Client: Which surface of the target, a WGR domain-containing protein from Pseudomonadota, does this 69-residue minibinder cover?

Target: MMTHAAYLEARDPARNIYRAYCIDYGQDLFDNWIVEVTYGRIGSKGRTLIVVVNDEEEALKEVQKFLQRRQSAMKRIGVSYEARKAFETDE

Starting binder: NPLIPYVLYRNGRPWALVIASSERLLRQAIARRERHSGLTFTPQEVTSAELERSEELIQEAEDKEGEEQ

Predicted structure:
Amino acid sequence: MMTHAAYLEARDPARNIYRAYCIDYGQDLFDNWIVEVTYGRIGSKGRTLIVVVNDEEEALKEVQKFLQRRQSAMKRIGVSYEARKAFETDE
Amino acid sequence: NPLIPYVLYRNGRPWALVIASSERLLRQAIARRERHSGLTFTPQEVTSAELERSEELIQEAEDKEGEEQ
Repeated sequence: MMTHAAYLEARDPARNIYRAYCIDYGQDLFDNWIVEVTYGRIGSKGRTLIVVVNDEEEALKEVQKFLQRRQSAMKRIGVSYEARKAFETDE
Repeated sequence: NPLIPYVLYRNGRPWALVIASSERLLRQAIARRERHSGLTFTPQEVTSAELERSEELIQEAEDKEGEEQ
């Protein structure tokens, strides 16, 4: 079962930036803890980064690391990620 | 166990990213992705900086694909 931890968007129409960043975490069918990050253009399927860890505490630590990295986006690419409601309506 | 980042390559291009704490977990993550997609991937261990760069390259490819829509 996966829990939605965050959904972020970065938009800069002048530079054609329309990026989505979704973070989920939970256990897979083998009781491994995973963090699944889905990123790509808003509206597309995107691609996935998977972190496989041993327990929930490690998973939550990785979630925080991903969120912190997104906070530096203004310095790296000139646009900030803003929290939005997740695409729960699509679940 | 330390988390080790990997880039999964398909046809010489970065396709997906995995961070795993063991070789066994890496293999499980790869096998799951191959089963669901029908594609094959070649993992390469990278540094955290290289993982970030690969993520940006994949993101840029996604940006361009959406433009052509």

Consultant: It covers a sheet edge and both adjoining faces. The binder's second strand pairs with target Ile50 and Val52, its first helix lies by target Asn32, and its second helix meets target Tyr39 and several arginines. Every structure and binding outcome here is computed, not measured.

Client: Is the binder's Leu17→Gln variant predicted to bind more strongly?

Consultant: Yes, far more strongly, and it becomes the current lead. This strand residue keeps its contacts with target Leu49 and Ile50, adding a hydrogen bond to Tyr39 and backbone pairing with Thr48. Better pairing may outweigh binder Arg33's lost bond to Thr48.

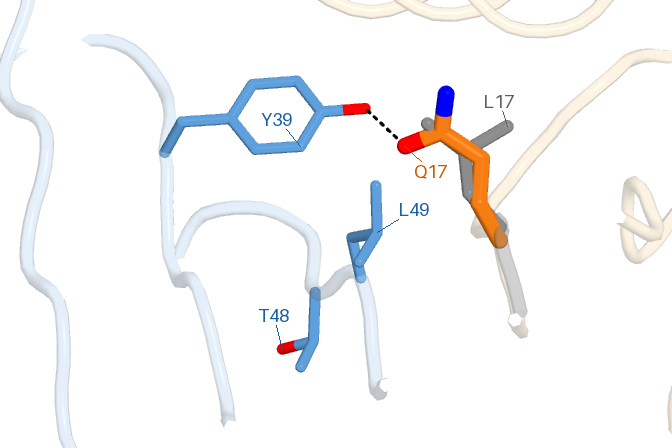
Leu17→Gln, with the old side chain gray, the new one orange, and target Tyr39, Thr48 and Leu49 blue. Throughout, dashed lines are the polar contacts of just the one model drawn; some don't hold up in repeat predictions, and the text doesn't count them.

Client: Should Gln28→Arg + Gln59→Leu be adopted?

Consultant: No; predicted binding falls. On the first helix, Arg28 loses glutamine's hydrogen bond to target Asn32. On the second, Leu59 adds packing against target Tyr39 and Gly40. Binder Gln17 also unpairs from Thr48, but neither change can be blamed alone.

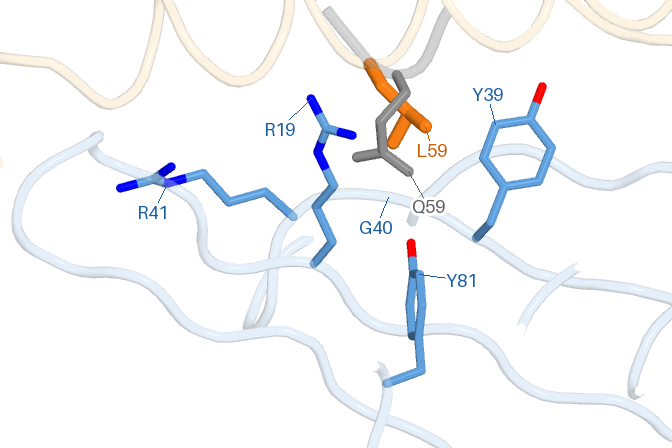
Gln59→Leu beside target Arg19, Tyr39 and Gly40.

Client: Is Glu55→Asp + Asp63→Ile better, worse or a tie?

Consultant: Far worse, with no reliable complex predicted. In the current lead, these second-helix acids form salt bridges with target Arg70 and Arg19 respectively. Shortening one and removing the other's charge could disrupt both.

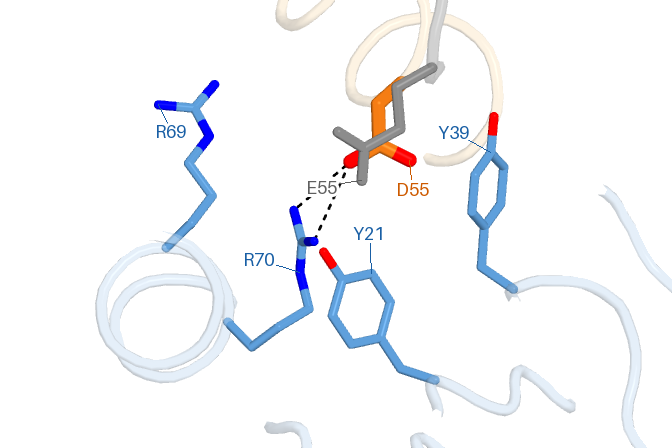
Glu55→Asp near target Tyr39, Arg69 and Arg70.

Client: Does His36→Lys damage the interface?

Consultant: No, modelled binding holds. Neither residue makes lasting target contact from this first-helix site, and the current lead stays.

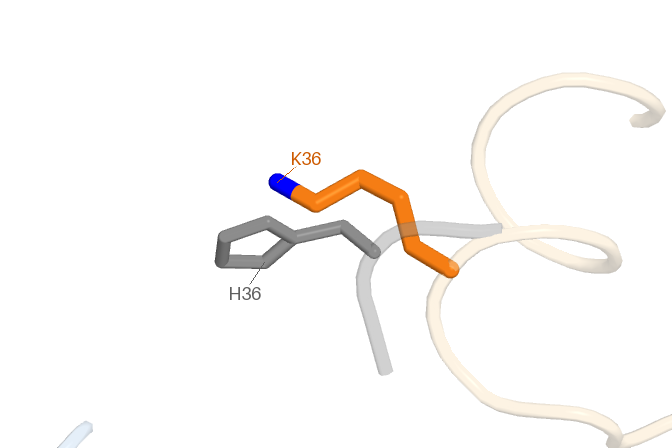
His36→Lys, with no target residue near enough to draw.

Client: Is Ala20→Trp expected to strengthen binding?

Consultant: No, it looks much weaker. Alanine on the strand grazes target Val52. Tryptophan packs against it, but binder Trp15 loses target Arg47 and binder Gln28 loses its bond to Asn32, suggesting that the bulk shifts the binder.

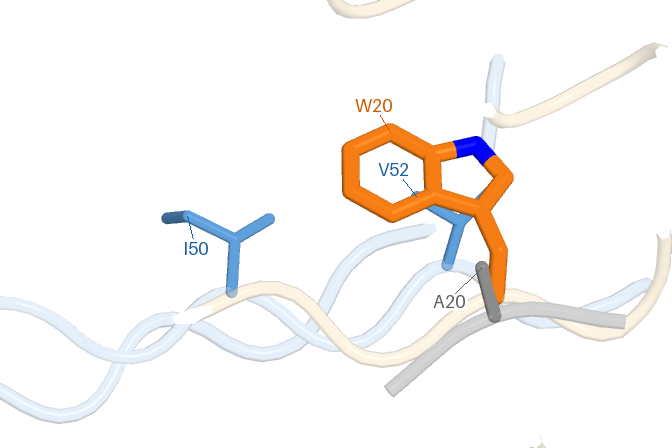
Ala20→Trp beside target Ile50 and Val52.

Client: Should Val18→Trp + Gln28→Ile go in?

Consultant: No; the prediction is far worse and gives no trustworthy binding arrangement. Val18, on the strand, only brushes target Ile50. Tryptophan may not fit there, and isoleucine cannot reproduce Gln28's hydrogen bond to target Asn32.

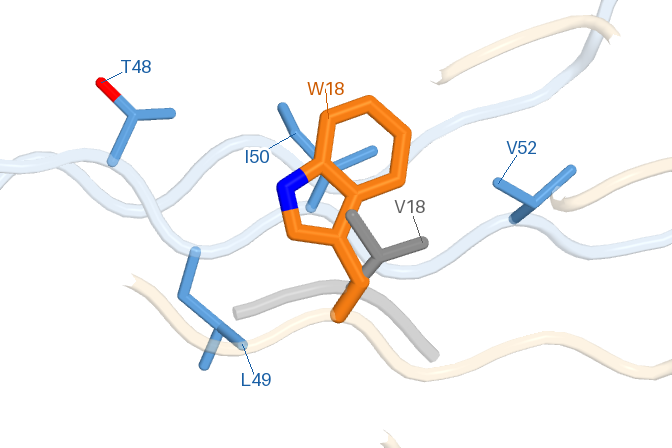
Val18→Trp near target Thr48, Ile50 and Val52.

Client: How would you tag Asp63→Ser?

Consultant: Worse in predicted binding. Serine gives up the salt bridge to target Arg19 and finds no stable contact. Binder Glu56 takes up that arginine, apparently without making good the loss.

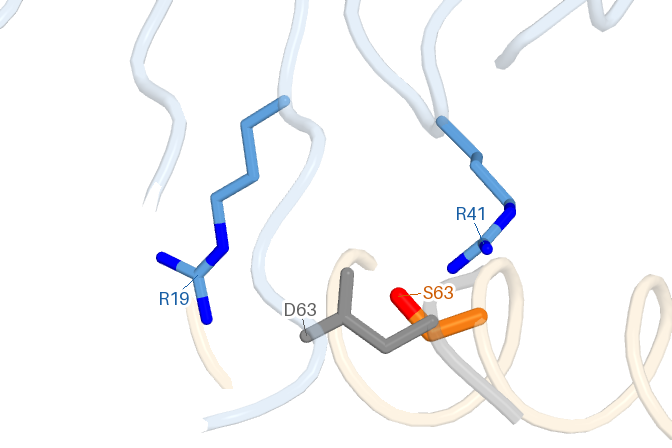
Asp63→Ser near target Arg19 and Arg41.

Client: Can you tell me whether Ile19→Val harms binding?

Consultant: Predicted binding holds, and the current lead keeps isoleucine. Valine retains this strand position's backbone bonds to target Ile50 and Val52 and its packing on Val51. The lost Leu49 contact seems dispensable.

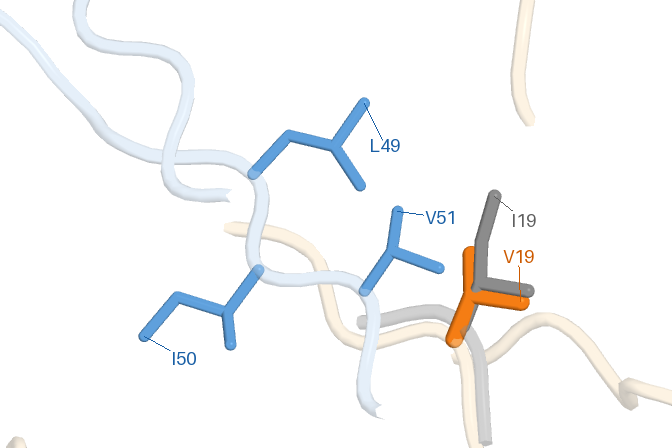
Ile19→Val beside target Leu49, Ile50 and Val51.

Client: Is Ala16→Gly predicted to bind more tightly?

Consultant: Yes, and it joins Gln17 in the current lead. Either residue only skims target Thr48 from the strand. Binder Arg33 gains packing on target Ile50, while binder Glu62 loses its salt bridge to Arg47. These contacts don't clearly explain the gain.

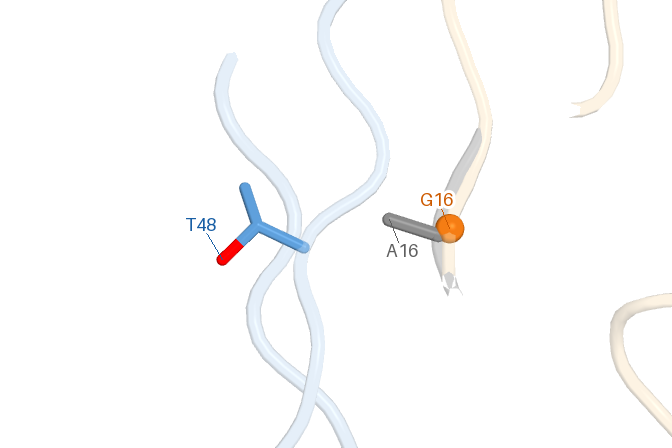
Ala16→Gly next to target Thr48.

Client: Should Gln17→Met + Ser21→Leu be included?

Consultant: No; computed binding drops sharply. Methionine replaces the hydrogen bond to target Tyr39 with packing, while Leu21, in a loop, settles against target Val53 and Asn54 where serine hardly made contact. Either change could be responsible.

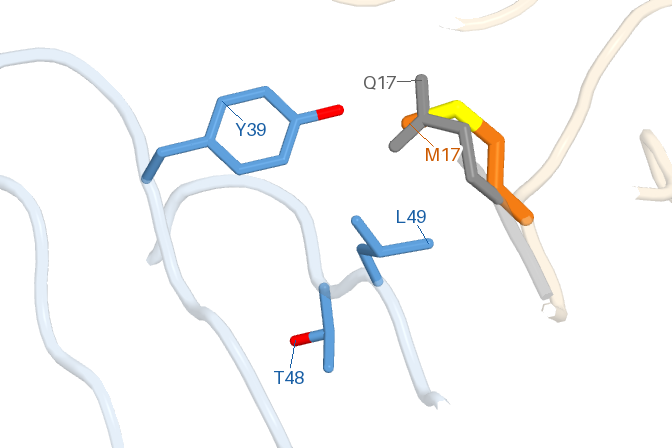
Gln17→Met beside target Tyr39, Thr48 and Leu49.

Client: Better, worse or tie for Glu55→Asp alone?

Consultant: Far worse, with no dependable complex predicted. Glutamate lies against target Tyr39 while reaching Arg70. Aspartate has the same charge but is a carbon shorter, so reach probably matters.

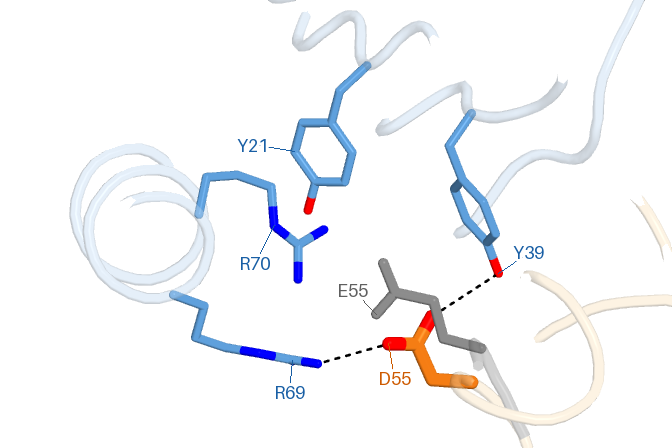
Glu55→Asp with target Tyr21, Tyr39 and Arg70.

Client: Does Ile19→Thr hurt the interface?

Consultant: Yes, predicted binding suffers greatly, although the backbone bonds and target Val51 contact survive. Since similarly shaped valine is tolerated, the likely cost is placing a hydroxyl in nonpolar surroundings.

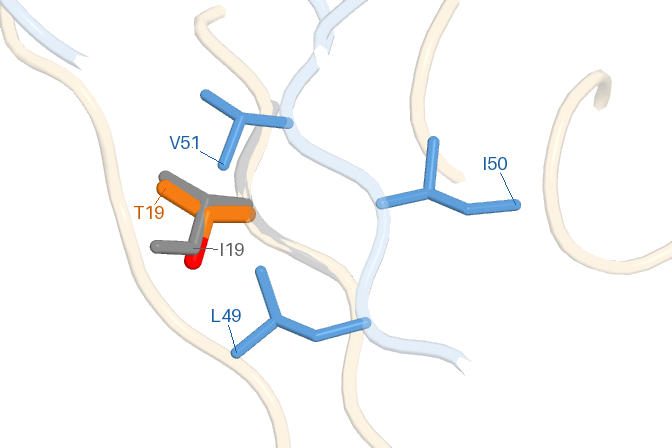
Ile19→Thr beside target Leu49, Ile50 and Val51.

Client: Is His36→Lys + Glu62→Leu predicted to bind more strongly?

Consultant: Yes, and both enter the current lead. Binder Lys36 now forms a salt bridge with target Glu36. On the second helix, Leu62 packs against target Gly46 and Arg47, replacing glutamate's Gly40 contact and Ser44 hydrogen bond. Lysine alone ties in an earlier background, so the gain may come from leucine or the combination.

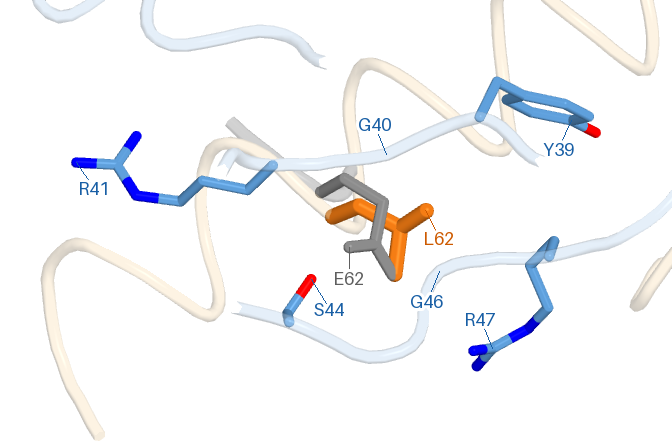
Glu62→Leu among target Gly40, Ser44, Gly46 and Arg47.

Client: Should Gln59→Glu be added?

Consultant: It's optional; modelled binding is about the same, and the current lead keeps glutamine. Glutamate still rests on target Arg19 and trades Gly40 for Tyr39, without forming a salt bridge.

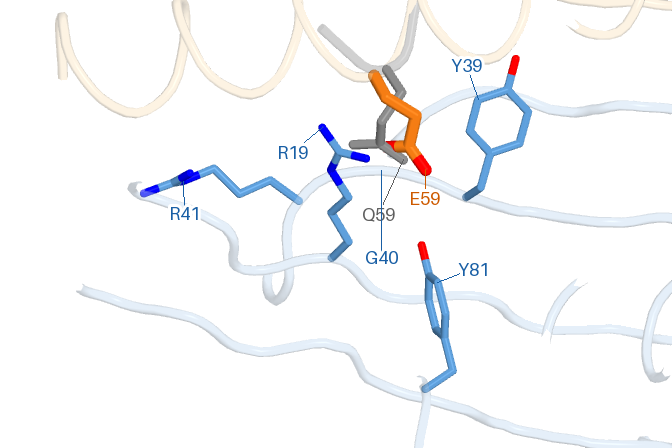
Gln59→Glu near target Arg19, Tyr39 and Gly40.

Client: Which tag fits Gln17→Arg?

Consultant: Far worse, by prediction. Arginine still hydrogen-bonds to target Tyr39, but backbone pairing with Thr48 disappears and binder Trp15 loses its hold on Arg47. The longer side chain may pry that end of the strand away.

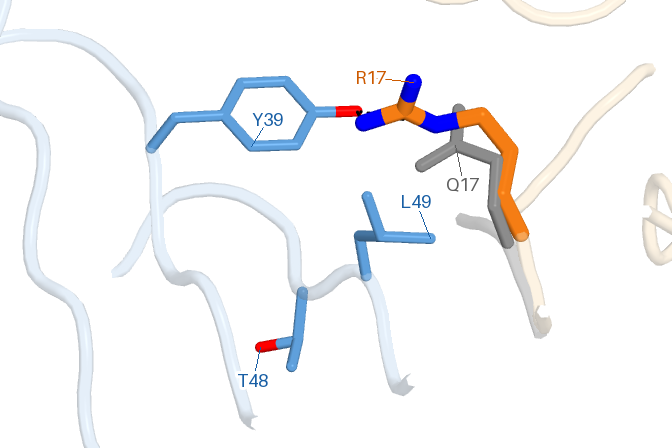
Gln17→Arg beside target Tyr39, Thr48 and Leu49.

Client: Would Gln17→Ala + Arg33→Ile damage the interface?

Consultant: No, predicted binding benefits, and both join the current lead. Alanine gives up the bond to target Tyr39 but keeps Leu49 packing and backbone pairing with Thr48 and Ile50. On the first helix, Ile33 trades a hydrogen bond to target Thr48 for added packing on Ile50, which binder Ala29 now touches too. A closer nonpolar fit is plausible, though the credit can't be divided.

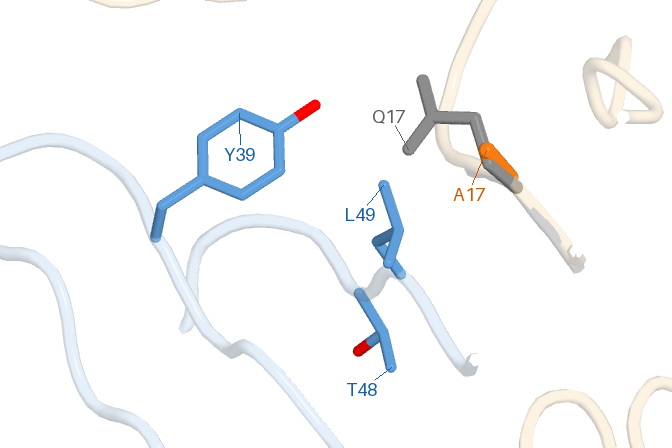
Gln17→Ala beside target Tyr39, Thr48 and Leu49.

Client: Is Ala29→Phe expected to bind more strongly?

Consultant: No, it appears far weaker. The ring extends this first-helix contact from target Ile50 to Asn32, Ile34 and Val52, but binder Gln28 loses target Phe30 and Asn32. The space probably suits something small.

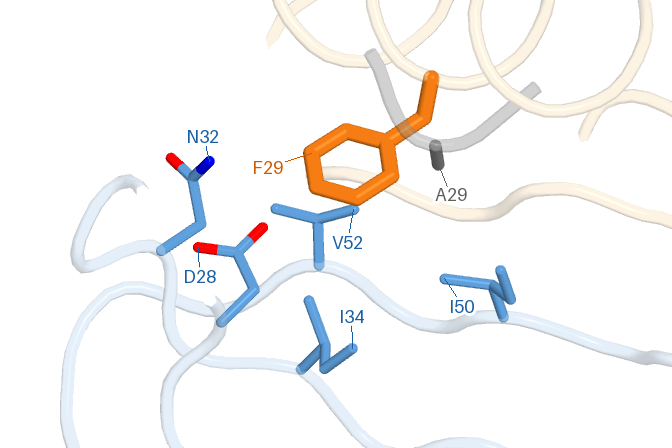
Ala29→Phe among target Asn32, Ile34, Ile50 and Val52.

Client: Does Gln59→Glu belong in this current lead?

Consultant: It's optional again and stays out, with predicted binding comparable. Glu59 gains a salt bridge to target Arg19, but binder Glu55 loses Tyr39 and Arg70, perhaps cancelling the benefit.

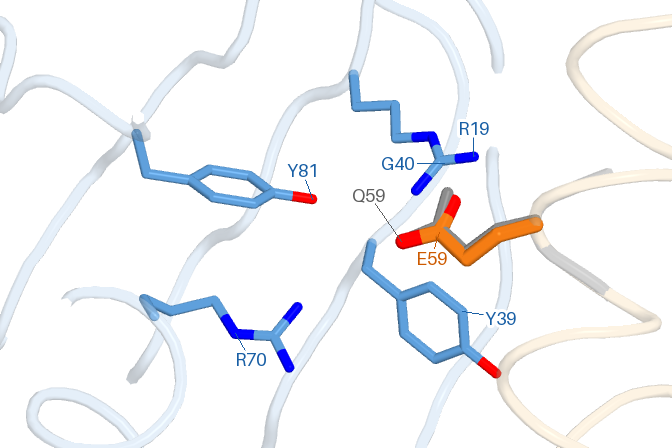
Gln59→Glu near target Arg19, Tyr39 and Arg70.

Client: Is Trp15→Tyr + Gln59→Glu better, worse or a tie?

Consultant: Worse in the predictions. Glu59 forms salt bridges with target Arg19 and Arg70, while Tyr15, on the strand, keeps target Arg47 but loses Thr48. Since Gln59→Glu alone ties, the smaller ring is the likelier cause.

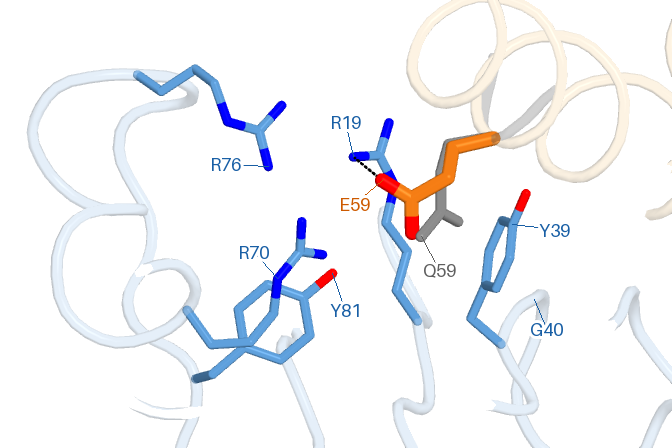
Gln59→Glu with target Arg19, Tyr39, Arg70 and Arg76.

Client: Which design ranks highest overall?

Consultant: The one carrying Ala16→Gly + Leu17→Ala + Arg33→Ile + His36→Lys + Glu62→Leu. It is predicted to bind far better than the start, with a confidently modelled interface.

Final binder: NPLIPYVLYRNGRPWGAVIASSERLLRQAIARIERKSGLTFTPQEVTSAELERSEELIQEALDKEGEEQ

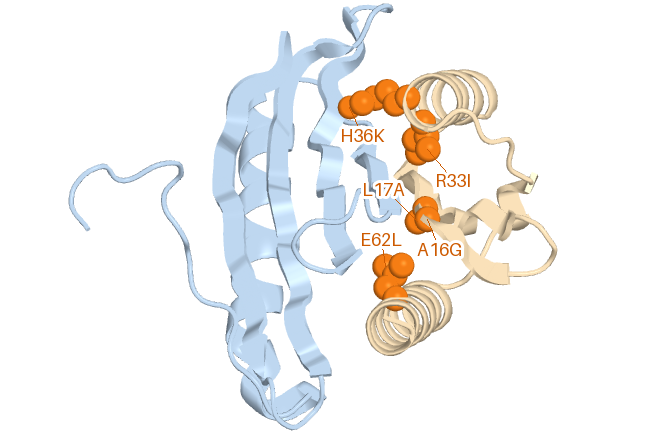
The whole final complex, with the target pale blue, the binder pale orange and side chains that differ from the start as orange spheres.

Client: What does this target want from a binder?

Consultant: The predictions favor a strand paired with target Thr48, Ile50 and Val52 through binder positions 17 and 19. Position 17 does well with glutamine, or alanine alongside Ile33, and 19 with nonpolar isoleucine or valine. Trp15 and Gly16 are preferred beside them.

On the binder's first helix, the favored set is Gln28 bonding to target Asn32, small Ala29 and nonpolar Ile33 against Ile50, and Lys36 facing target Glu36. On the second, it is Glu55 reaching target Arg70, Asp63 pairing with Arg19, and Leu62 against Arg47.

The predictions argue against bulky rings at binder positions 20 and 29, arginine at 17, threonine at 19, a shorter acid at 55 and losing the charge at 63. Extra local packing is a poor trade when it displaces contacts elsewhere.